Editing a minibinder against Sm D2

The target was small nuclear ribonucleoprotein Sm D2.

Target sequence: MSLLNKPKSEMTPEELQKREEEEFNTGPLSVLTQSVKNNTQVLINCRNNKKLLGRVKAFDRHCNMVLENVKEMWTEVPKSGKGKKKSKPVNKDRYISKMFLRRDSVIMVLRNPLIAGK

Starting binder sequence: PPKYTKEELKEMLRELYREELPQMFSPEEARRQMDRASRIIDSMSIEELVGTLRLNGVEVEVLQ

Modelled complex:
């Protein structure tokens, strides 16, 4: 039975809370809900040229997020002390156990295709 | 908003992955990850497809 088909004016406070839960489970934020429920990862492209791969521990309706077990990835161009050359970008990463991510830092959120090794 | 079939929604989501994966992985690895993403997309329900696209700013509805 879906509360999404019932007018909000006819709902008790408990029904309104349950309707909100249905919206998170079936609406645009369901990718984040599934990450929280199933411990699945998401791929996030951020405006600071960092890419994140991690699990969503919590989020709000505005898409602000708390992420766990985050692999942060970026590229750097190394600079030699004597001079130059070696202008090829180098891929870097680091681990962040827990972080907060504001919606306005987010460009893109996608489901991670699969866990490493598969 | 425009209405799409399930197969059109899948292709739209594939395009998002095609655009993003090369920014995260080498060309060879991005191709492997794209193959994996395509298989996951093929198994997604309409609700999952629509939700993911809308989260990423694509206005869509399902064609009935």
């Amino acid at each position: 039975m879906s509360l999404l088909n019932k007018p909000k004016s006819e709902m008790t406070p408990e029904e309104l809370q349950k309707r909100e839960e249905e919206e998170f489970n079936t609406g645009p934020l369901s990718v984040l809900t599934q990450s929280v429920k199933n411990n699945t990862q998401v791929l996030i492209n951020c405006r600071n040229n960092k890419k994140l791969l991690g699990r969503v521990k919590a989020f709000d309706r505005h898409c602000n997020m708390v992420l766990e077990n985050v692999k942060e990835m970026w590229t750097e161009v190394p600079k030699s002390g004597k001079g130059k050359k070696k202008s090829k970008p180098v891929n870097k990463d680091r681990y962040i156990s827990k972080m907060f991510l504001r919606r306005d830092s987010v460009i893109m959120v996608l489901r991670n295709p699969l866990i490493a090794g598969k | 908003p425009p209405k799409y079939t399930k197969e059109e929604l899948k292709e739209m989501l594939r395009e998002l992955y095609r655009e993003e994966l090369p920014q995260m992985f080498s060309p060879e690895e991005a191709r492997r990850q794209m193959d994996r993403a395509s298989r996951i997309i093929d198994s997604m329900s309409i609700e999952e497809l629509v939700g993911t696209l809308r989260l990423n700013g694509v206005e869509v509805e399902v064609l009935q």

All structures and outcomes described here were predicted by computation, and none was measured in an experiment.

The first candidate carried R36F, in the binder's second helix, where Arg36 lay against target Lys118 and hydrogen-bonded to its backbone. Predicted affinity was lower, so the starting design remained the baseline. The variant could not be placed reliably on the target, which left its contacts unknown. Losing the hydrogen bond may have mattered, or the rigid ring may have been hard to accommodate.

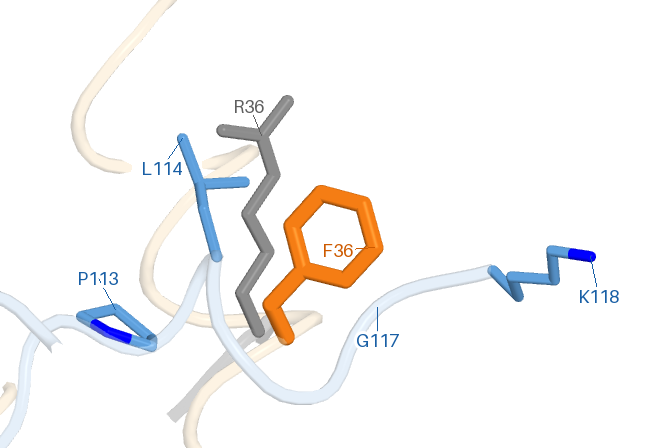
R36F beside target Pro113, Leu114, Gly117 and Lys118, with the old side chain in gray, the new one in orange and target residues in blue. These views use one predicted model apiece and draw its polar contacts as dashes; some don't hold up in repeat predictions, and the text doesn't count them.

In L16M/R36A, the same arginine was replaced along with Leu16, a first-helix residue that touched target Met108 and Leu110. The pair was predicted to improve binding and became the baseline. Met16 kept the Leu110 contact, while Ala36 gave up Lys118 and settled against target Pro113 and Leu114. Binder Gln33 also reached Pro113. A small side chain at position 36 probably let the second helix fit against this nonpolar patch, although neither edit was tried alone.

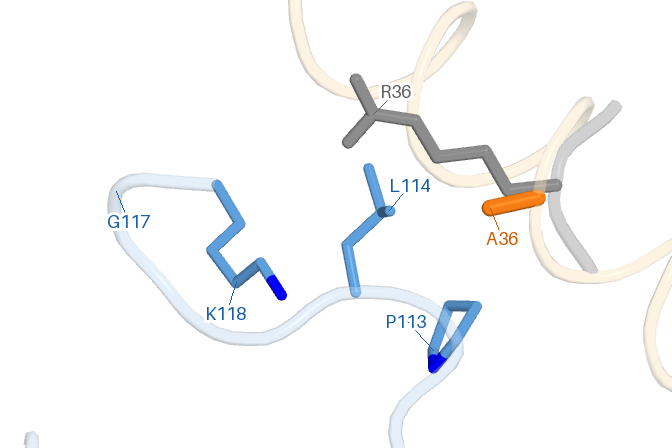
R36A with target Pro113, Leu114, Gly117 and Lys118.

R54L changed a third-helix arginine that rested on target Pro28. Predicted affinity was essentially unchanged, and the edit was not kept. Leu54 touched the same proline, suggesting that this contact depended on the hydrocarbon portion of the side chain and had little need for a charge.

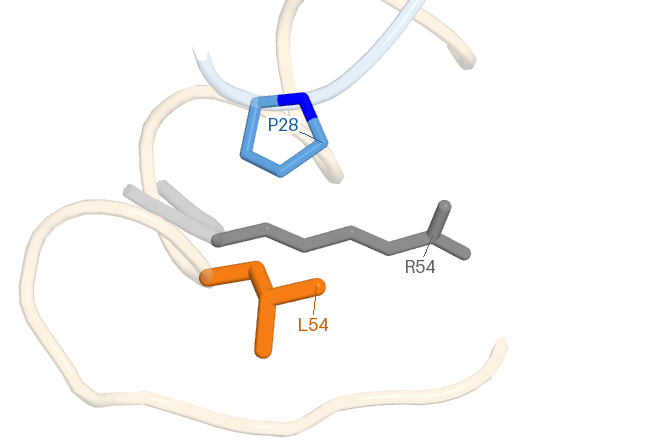
R54L next to target Pro28.

The neighbouring edit L55F replaced a leucine seated among target Pro28, Val31 and Val109, between a helix and a strand. This candidate was expected to be a weaker binder and was set aside. Phe55 retained those partners and also reached target Leu29, Leu32 and Cys63. Touching more residues need not mean fitting better, and the ring may have crowded a hollow that leucine already filled well.

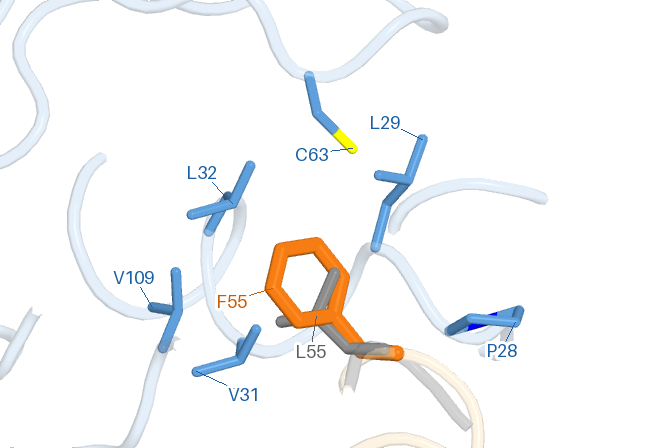
L55F among target Pro28, Leu29, Val31, Leu32, Cys63 and Val109.

E20D/M24H altered successive turns of the binder's first helix. Glu20 hydrogen-bonded to target Asn45 and packed against both it and Met108, while Met24 lay across target Leu43, Lys51 and Met73. The candidate ranked worse than the baseline. Asp20 preserved the hydrogen bond and the Met108 contact but no longer packed against Asn45, and His24 held only Lys51. The shorter acid and the more polar ring likely covered the target's strands less well, though the cost could not be divided between them.

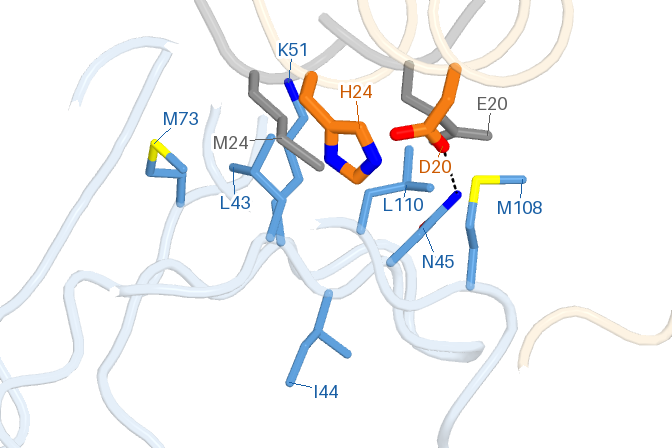
E20D/M24H with target Leu43, Asn45, Lys51, Met73 and Met108.

N56K replaced a third-helix asparagine that touched target Met108 and Val109 and hydrogen-bonded to the Val109 backbone. Predicted affinity was far lower, and no dependable binding arrangement emerged. Asparagine's short amide is well suited to pairing with exposed backbone on a strand. A long, charged lysine presumably could not reproduce that geometry.

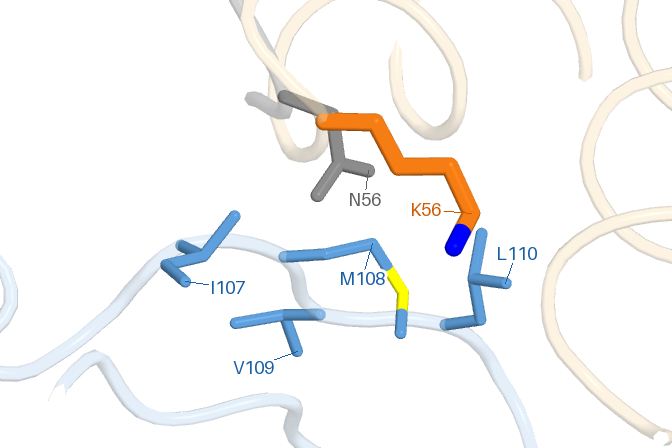
N56K superimposed on the baseline's pose, with target Ile107, Met108, Val109 and Leu110.

Back on the first helix, Y17R exchanged a tyrosine that lay against target Leu110 and Pro113 and made a hydrogen bond to the backbone of Arg111. The variant was predicted to bind much more weakly, and its position on the target was uncertain. Arginine can donate hydrogen bonds too, but it probably made a poor substitute for an aromatic ring between nonpolar neighbours.

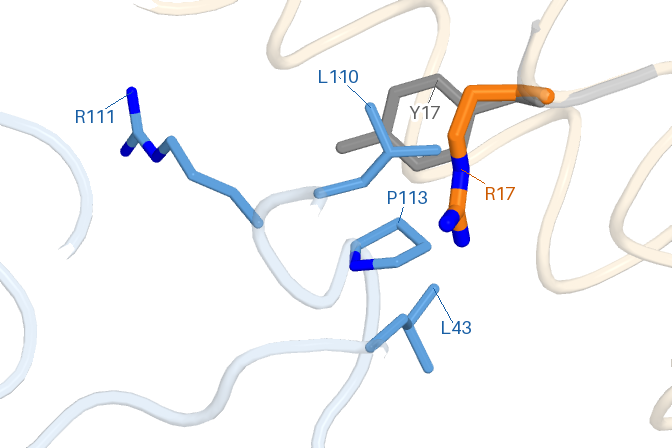
Y17R overlaid on the baseline's pose, with target Leu43, Leu110, Arg111 and Pro113.

G51P came next, at a third-helix glycine that only grazed target Gly27 and Pro28. It ranked better and joined L16M/R36A in the baseline. Pro51 sat against Gly27, and elsewhere binder Phe25 gained contact with target Leu43 while binder Thr52 lost its contact with target Val31. The proline ring may have supplied a surface for the target's glycine to rest on, and its restricted backbone may also have steadied this part of the binder.

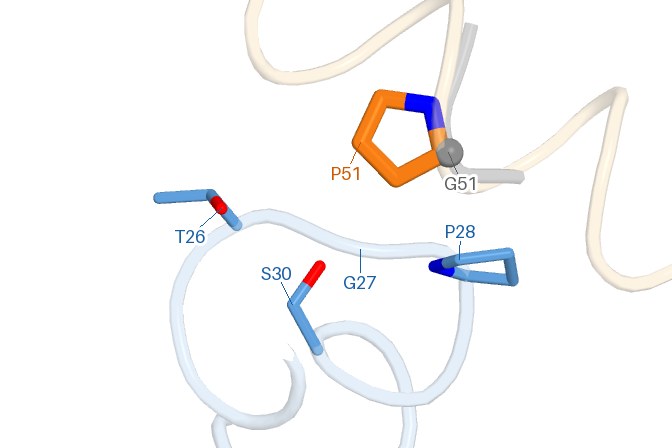
G51P beside target Thr26, Gly27, Pro28 and Ser30.

M24K/P51R put positive charges at two binder sites: Met24, then touching target Leu43 and Lys51, and the new proline on target Gly27. Together they were predicted to impair binding severely, and the complex could not be modelled with confidence. Lys24 might have been repelled by target Lys51, and Arg51 would have given up whatever proline contributed, but either edit or both could have been responsible.

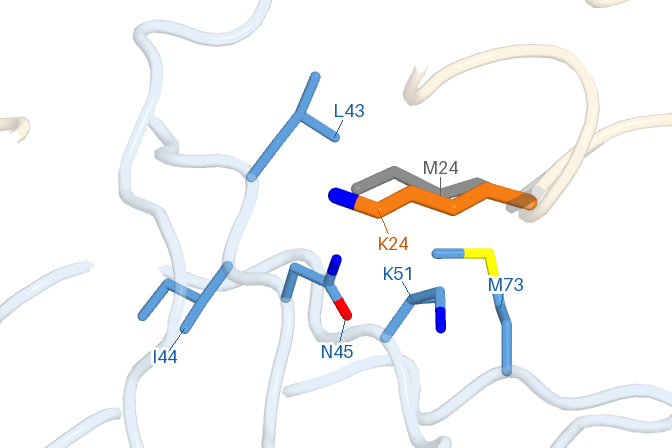
M24K placed on the baseline's pose, with target Leu43, Asn45, Lys51 and Met73.

A36D revisited the second helix, where Ala36 met target Pro113 and Leu114. This candidate ranked far worse. Asp36 touched only Leu114, and binder Gln33 lost Pro113 as well. A carboxylate is costly to strip of water, and this nonpolar patch probably offered nothing in return. Taken with the arginine and phenylalanine results, that suggested a preference for a small, uncharged residue here.

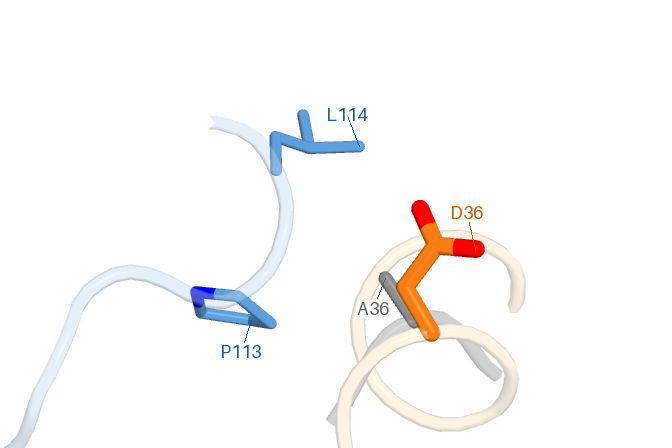
A36D with target Pro113 and Leu114.

With E20L, the binder exchanged the glutamate that hydrogen-bonded to target Asn45 and leaned on Asn45 and Met108. Predicted affinity was higher, and the edit was carried into the baseline. Leu20 could not make the hydrogen bond, but it kept both packing partners and added target Leu43 and Lys51. Covering this largely hydrophobic face of the strands was apparently worth more than the polar interaction. That reading also fitted the earlier aspartate candidate, which had kept the bond and still ranked worse.

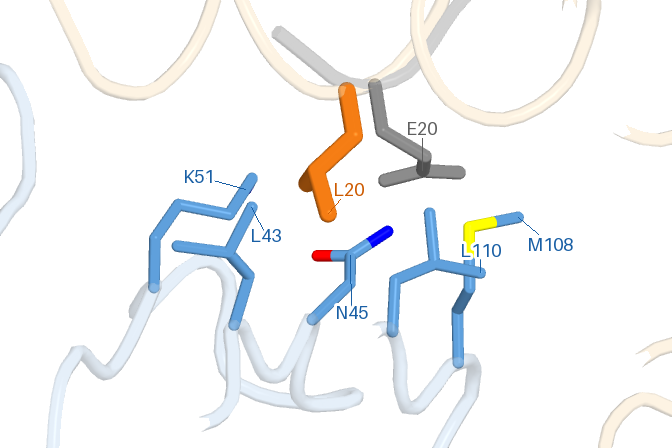
E20L among target Leu43, Asn45, Lys51, Met108 and Leu110.

K6V/F25Y combined an edit at first-helix Lys6, which had no persistent target contact, with one at Phe25, a binder loop residue touching target Leu43. The candidate ranked about level with the baseline and was not adopted. Val6 likewise found no lasting partner, and Tyr25 only brushed target Leu43 and Leu53. The loop's contact therefore seemed to contribute little.

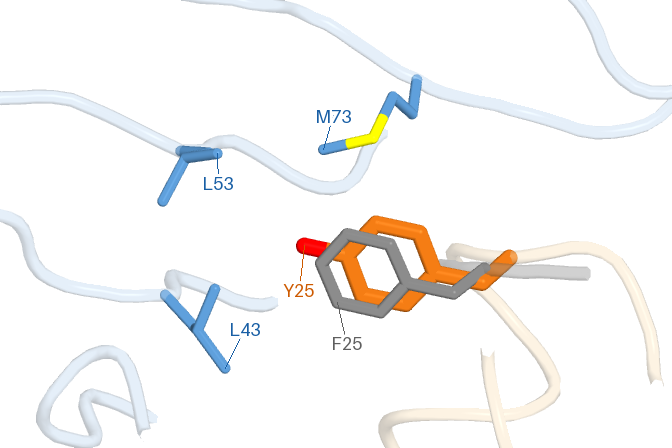
F25Y near target Leu43, Leu53 and Met73.

D35E lengthened an acidic side chain on the binder's second helix that did not consistently touch the target. Predicted binding stayed about the same, and the baseline stood. Glu35 also remained out of steady contact, so a neutral result was unsurprising for an edit that preserved the charge.

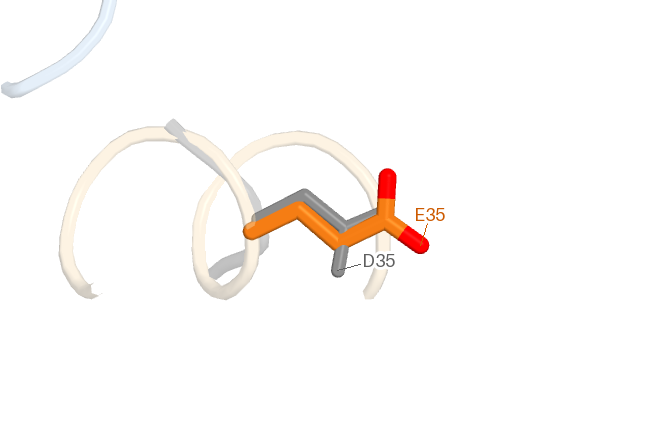
D35E on the binder, with no target residue near enough to be drawn.

T52I replaced a third-helix threonine whose contact with target Val31 came and went between models and was present in this comparison. There was no appreciable change in predicted affinity, and threonine was retained. Ile52 touched the same valine and nothing new, which may be why its extra hydrophobic surface brought no benefit.

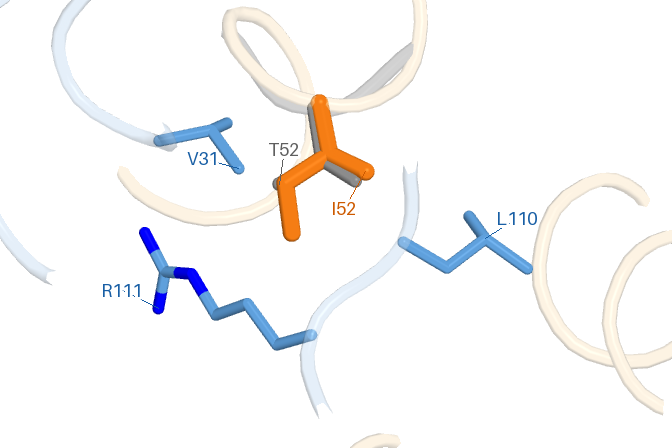
T52I with target Val31, Leu110 and Arg111.

F25Y was then tried alone, adding a hydroxyl to the binder ring that rested on target Leu43. It was expected to bind about as well as the baseline, which kept Phe25. Tyr25 again made only glancing contact with target Leu43 and Leu53. This made it unlikely that the earlier K6V/F25Y result had concealed two opposing effects.

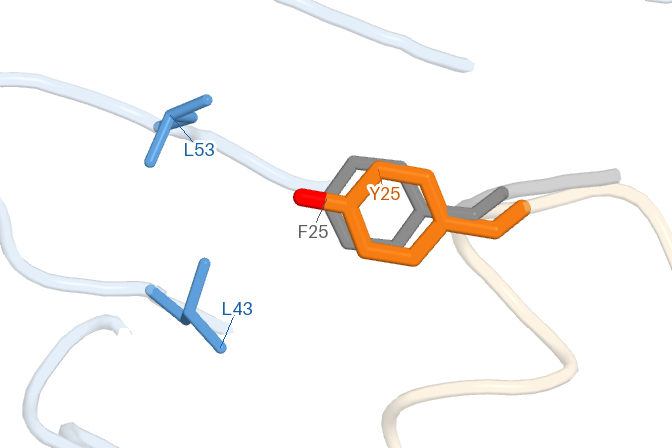
F25Y beside target Leu43 and Leu53.

On the second helix, I40M swapped a branched side chain lying against target Pro113 for a more flexible one. The ranking hardly moved, and Ile40 stayed. Met40 met the same proline, so either nonpolar residue appeared adequate for that contact.

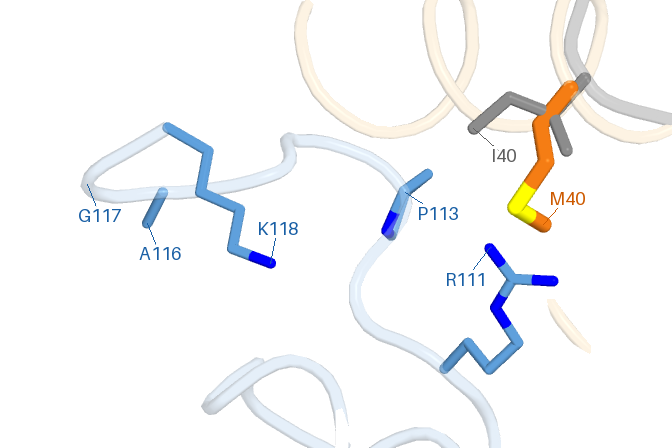
I40M with target Arg111, Pro113, Ala116, Gly117 and Lys118.

L55K returned to the binder leucine held among target Pro28, Val31 and Val109. This candidate was expected to be a much weaker binder, and no reliable placement was found for it. Lysine would probably have had to bury its charge among nonpolar side chains. Together with L55F, it implied that the site was selective for both size and hydrophobicity.

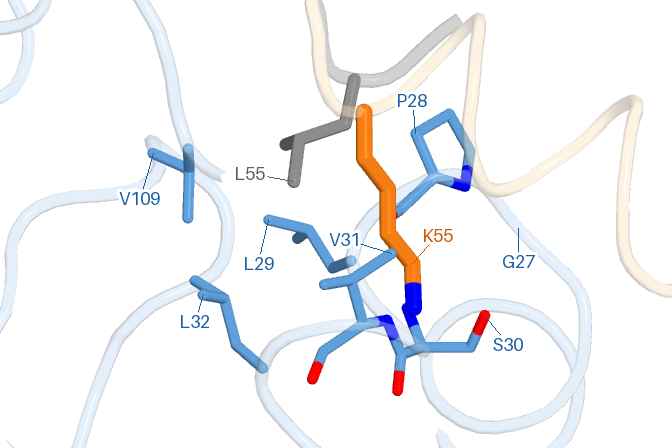
L55K superimposed on the baseline's pose, with target Pro28, Leu29, Val31, Leu32 and Val109.

M24F/P51G replaced the binder methionine spanning target Leu43, Lys51 and Met73, and restored glycine where proline touched target Gly27. The pair was predicted to bind more weakly and was not kept. Phe24 retained methionine's partners and added target Ile44, Leu52 and Leu53, whereas Gly51 only skimmed Gly27 and Pro28. Binder Leu20 traded target Lys51 for Leu110, and binder Leu21 reached target Pro113. Since G51P alone had ranked better, its reversal plausibly explained some of the loss, and the effect of Phe24 itself remained unresolved.

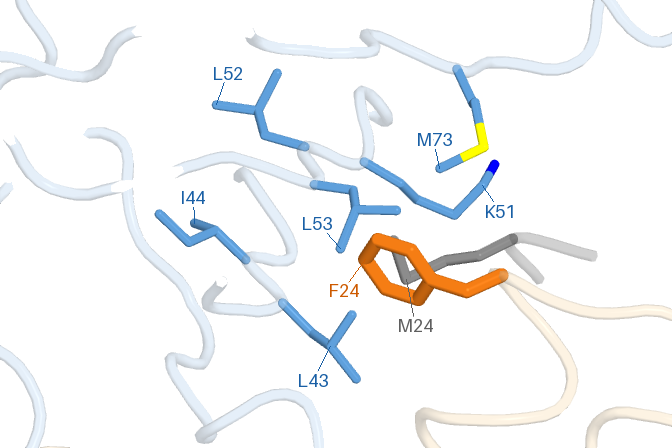
M24F among target Leu43, Ile44, Lys51, Leu52, Leu53 and Met73.

The best design overall carried L16M/E20L/R36A/G51P. It ranked far better than the starting binder, and its interface was predicted with confidence.

Final binder sequence: PPKYTKEELKEMLREMYRELLPQMFSPEEARRQMDAASRIIDSMSIEELVPTLRLNGVEVEVLQ

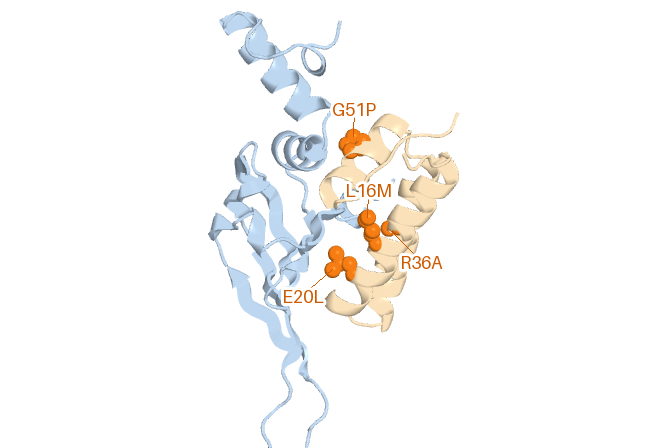
The whole final complex, with the target in pale blue, the binder in pale orange and the side chains that differ from the start as orange spheres.

Against Sm D2, the predictions favored a mostly nonpolar interface anchored by hydrogen bonds to the target's backbone. On the binder's first helix, that meant hydrophobic cover from Met16, Leu20 and Met24 over the strand surface around target Leu43, Met73, Met108 and Leu110, with the clearest evidence for leucine at position 20. The anchors worth preserving were binder Tyr17, whose ring packed against the target while it bonded to the Arg111 backbone, and binder Asn56, which bonded to the backbone of target Val109.

On the second helix, the models appeared to prefer a small, neutral residue at binder position 36 facing target Pro113 and Leu114, with isoleucine or methionine equally acceptable at 40. On the third, they favored proline at 51 against target Gly27 and leucine at 55 among target Pro28, Val31 and Val109. Binder positions 6, 25, 35, 52 and 54 tolerated the edits tried without any predicted gain. The predictions argued against charged replacements at binder positions 17, 55 and 56, aspartate at 36, positive charges at 24 and 51 together, and a bulky phenylalanine at 36 or 55.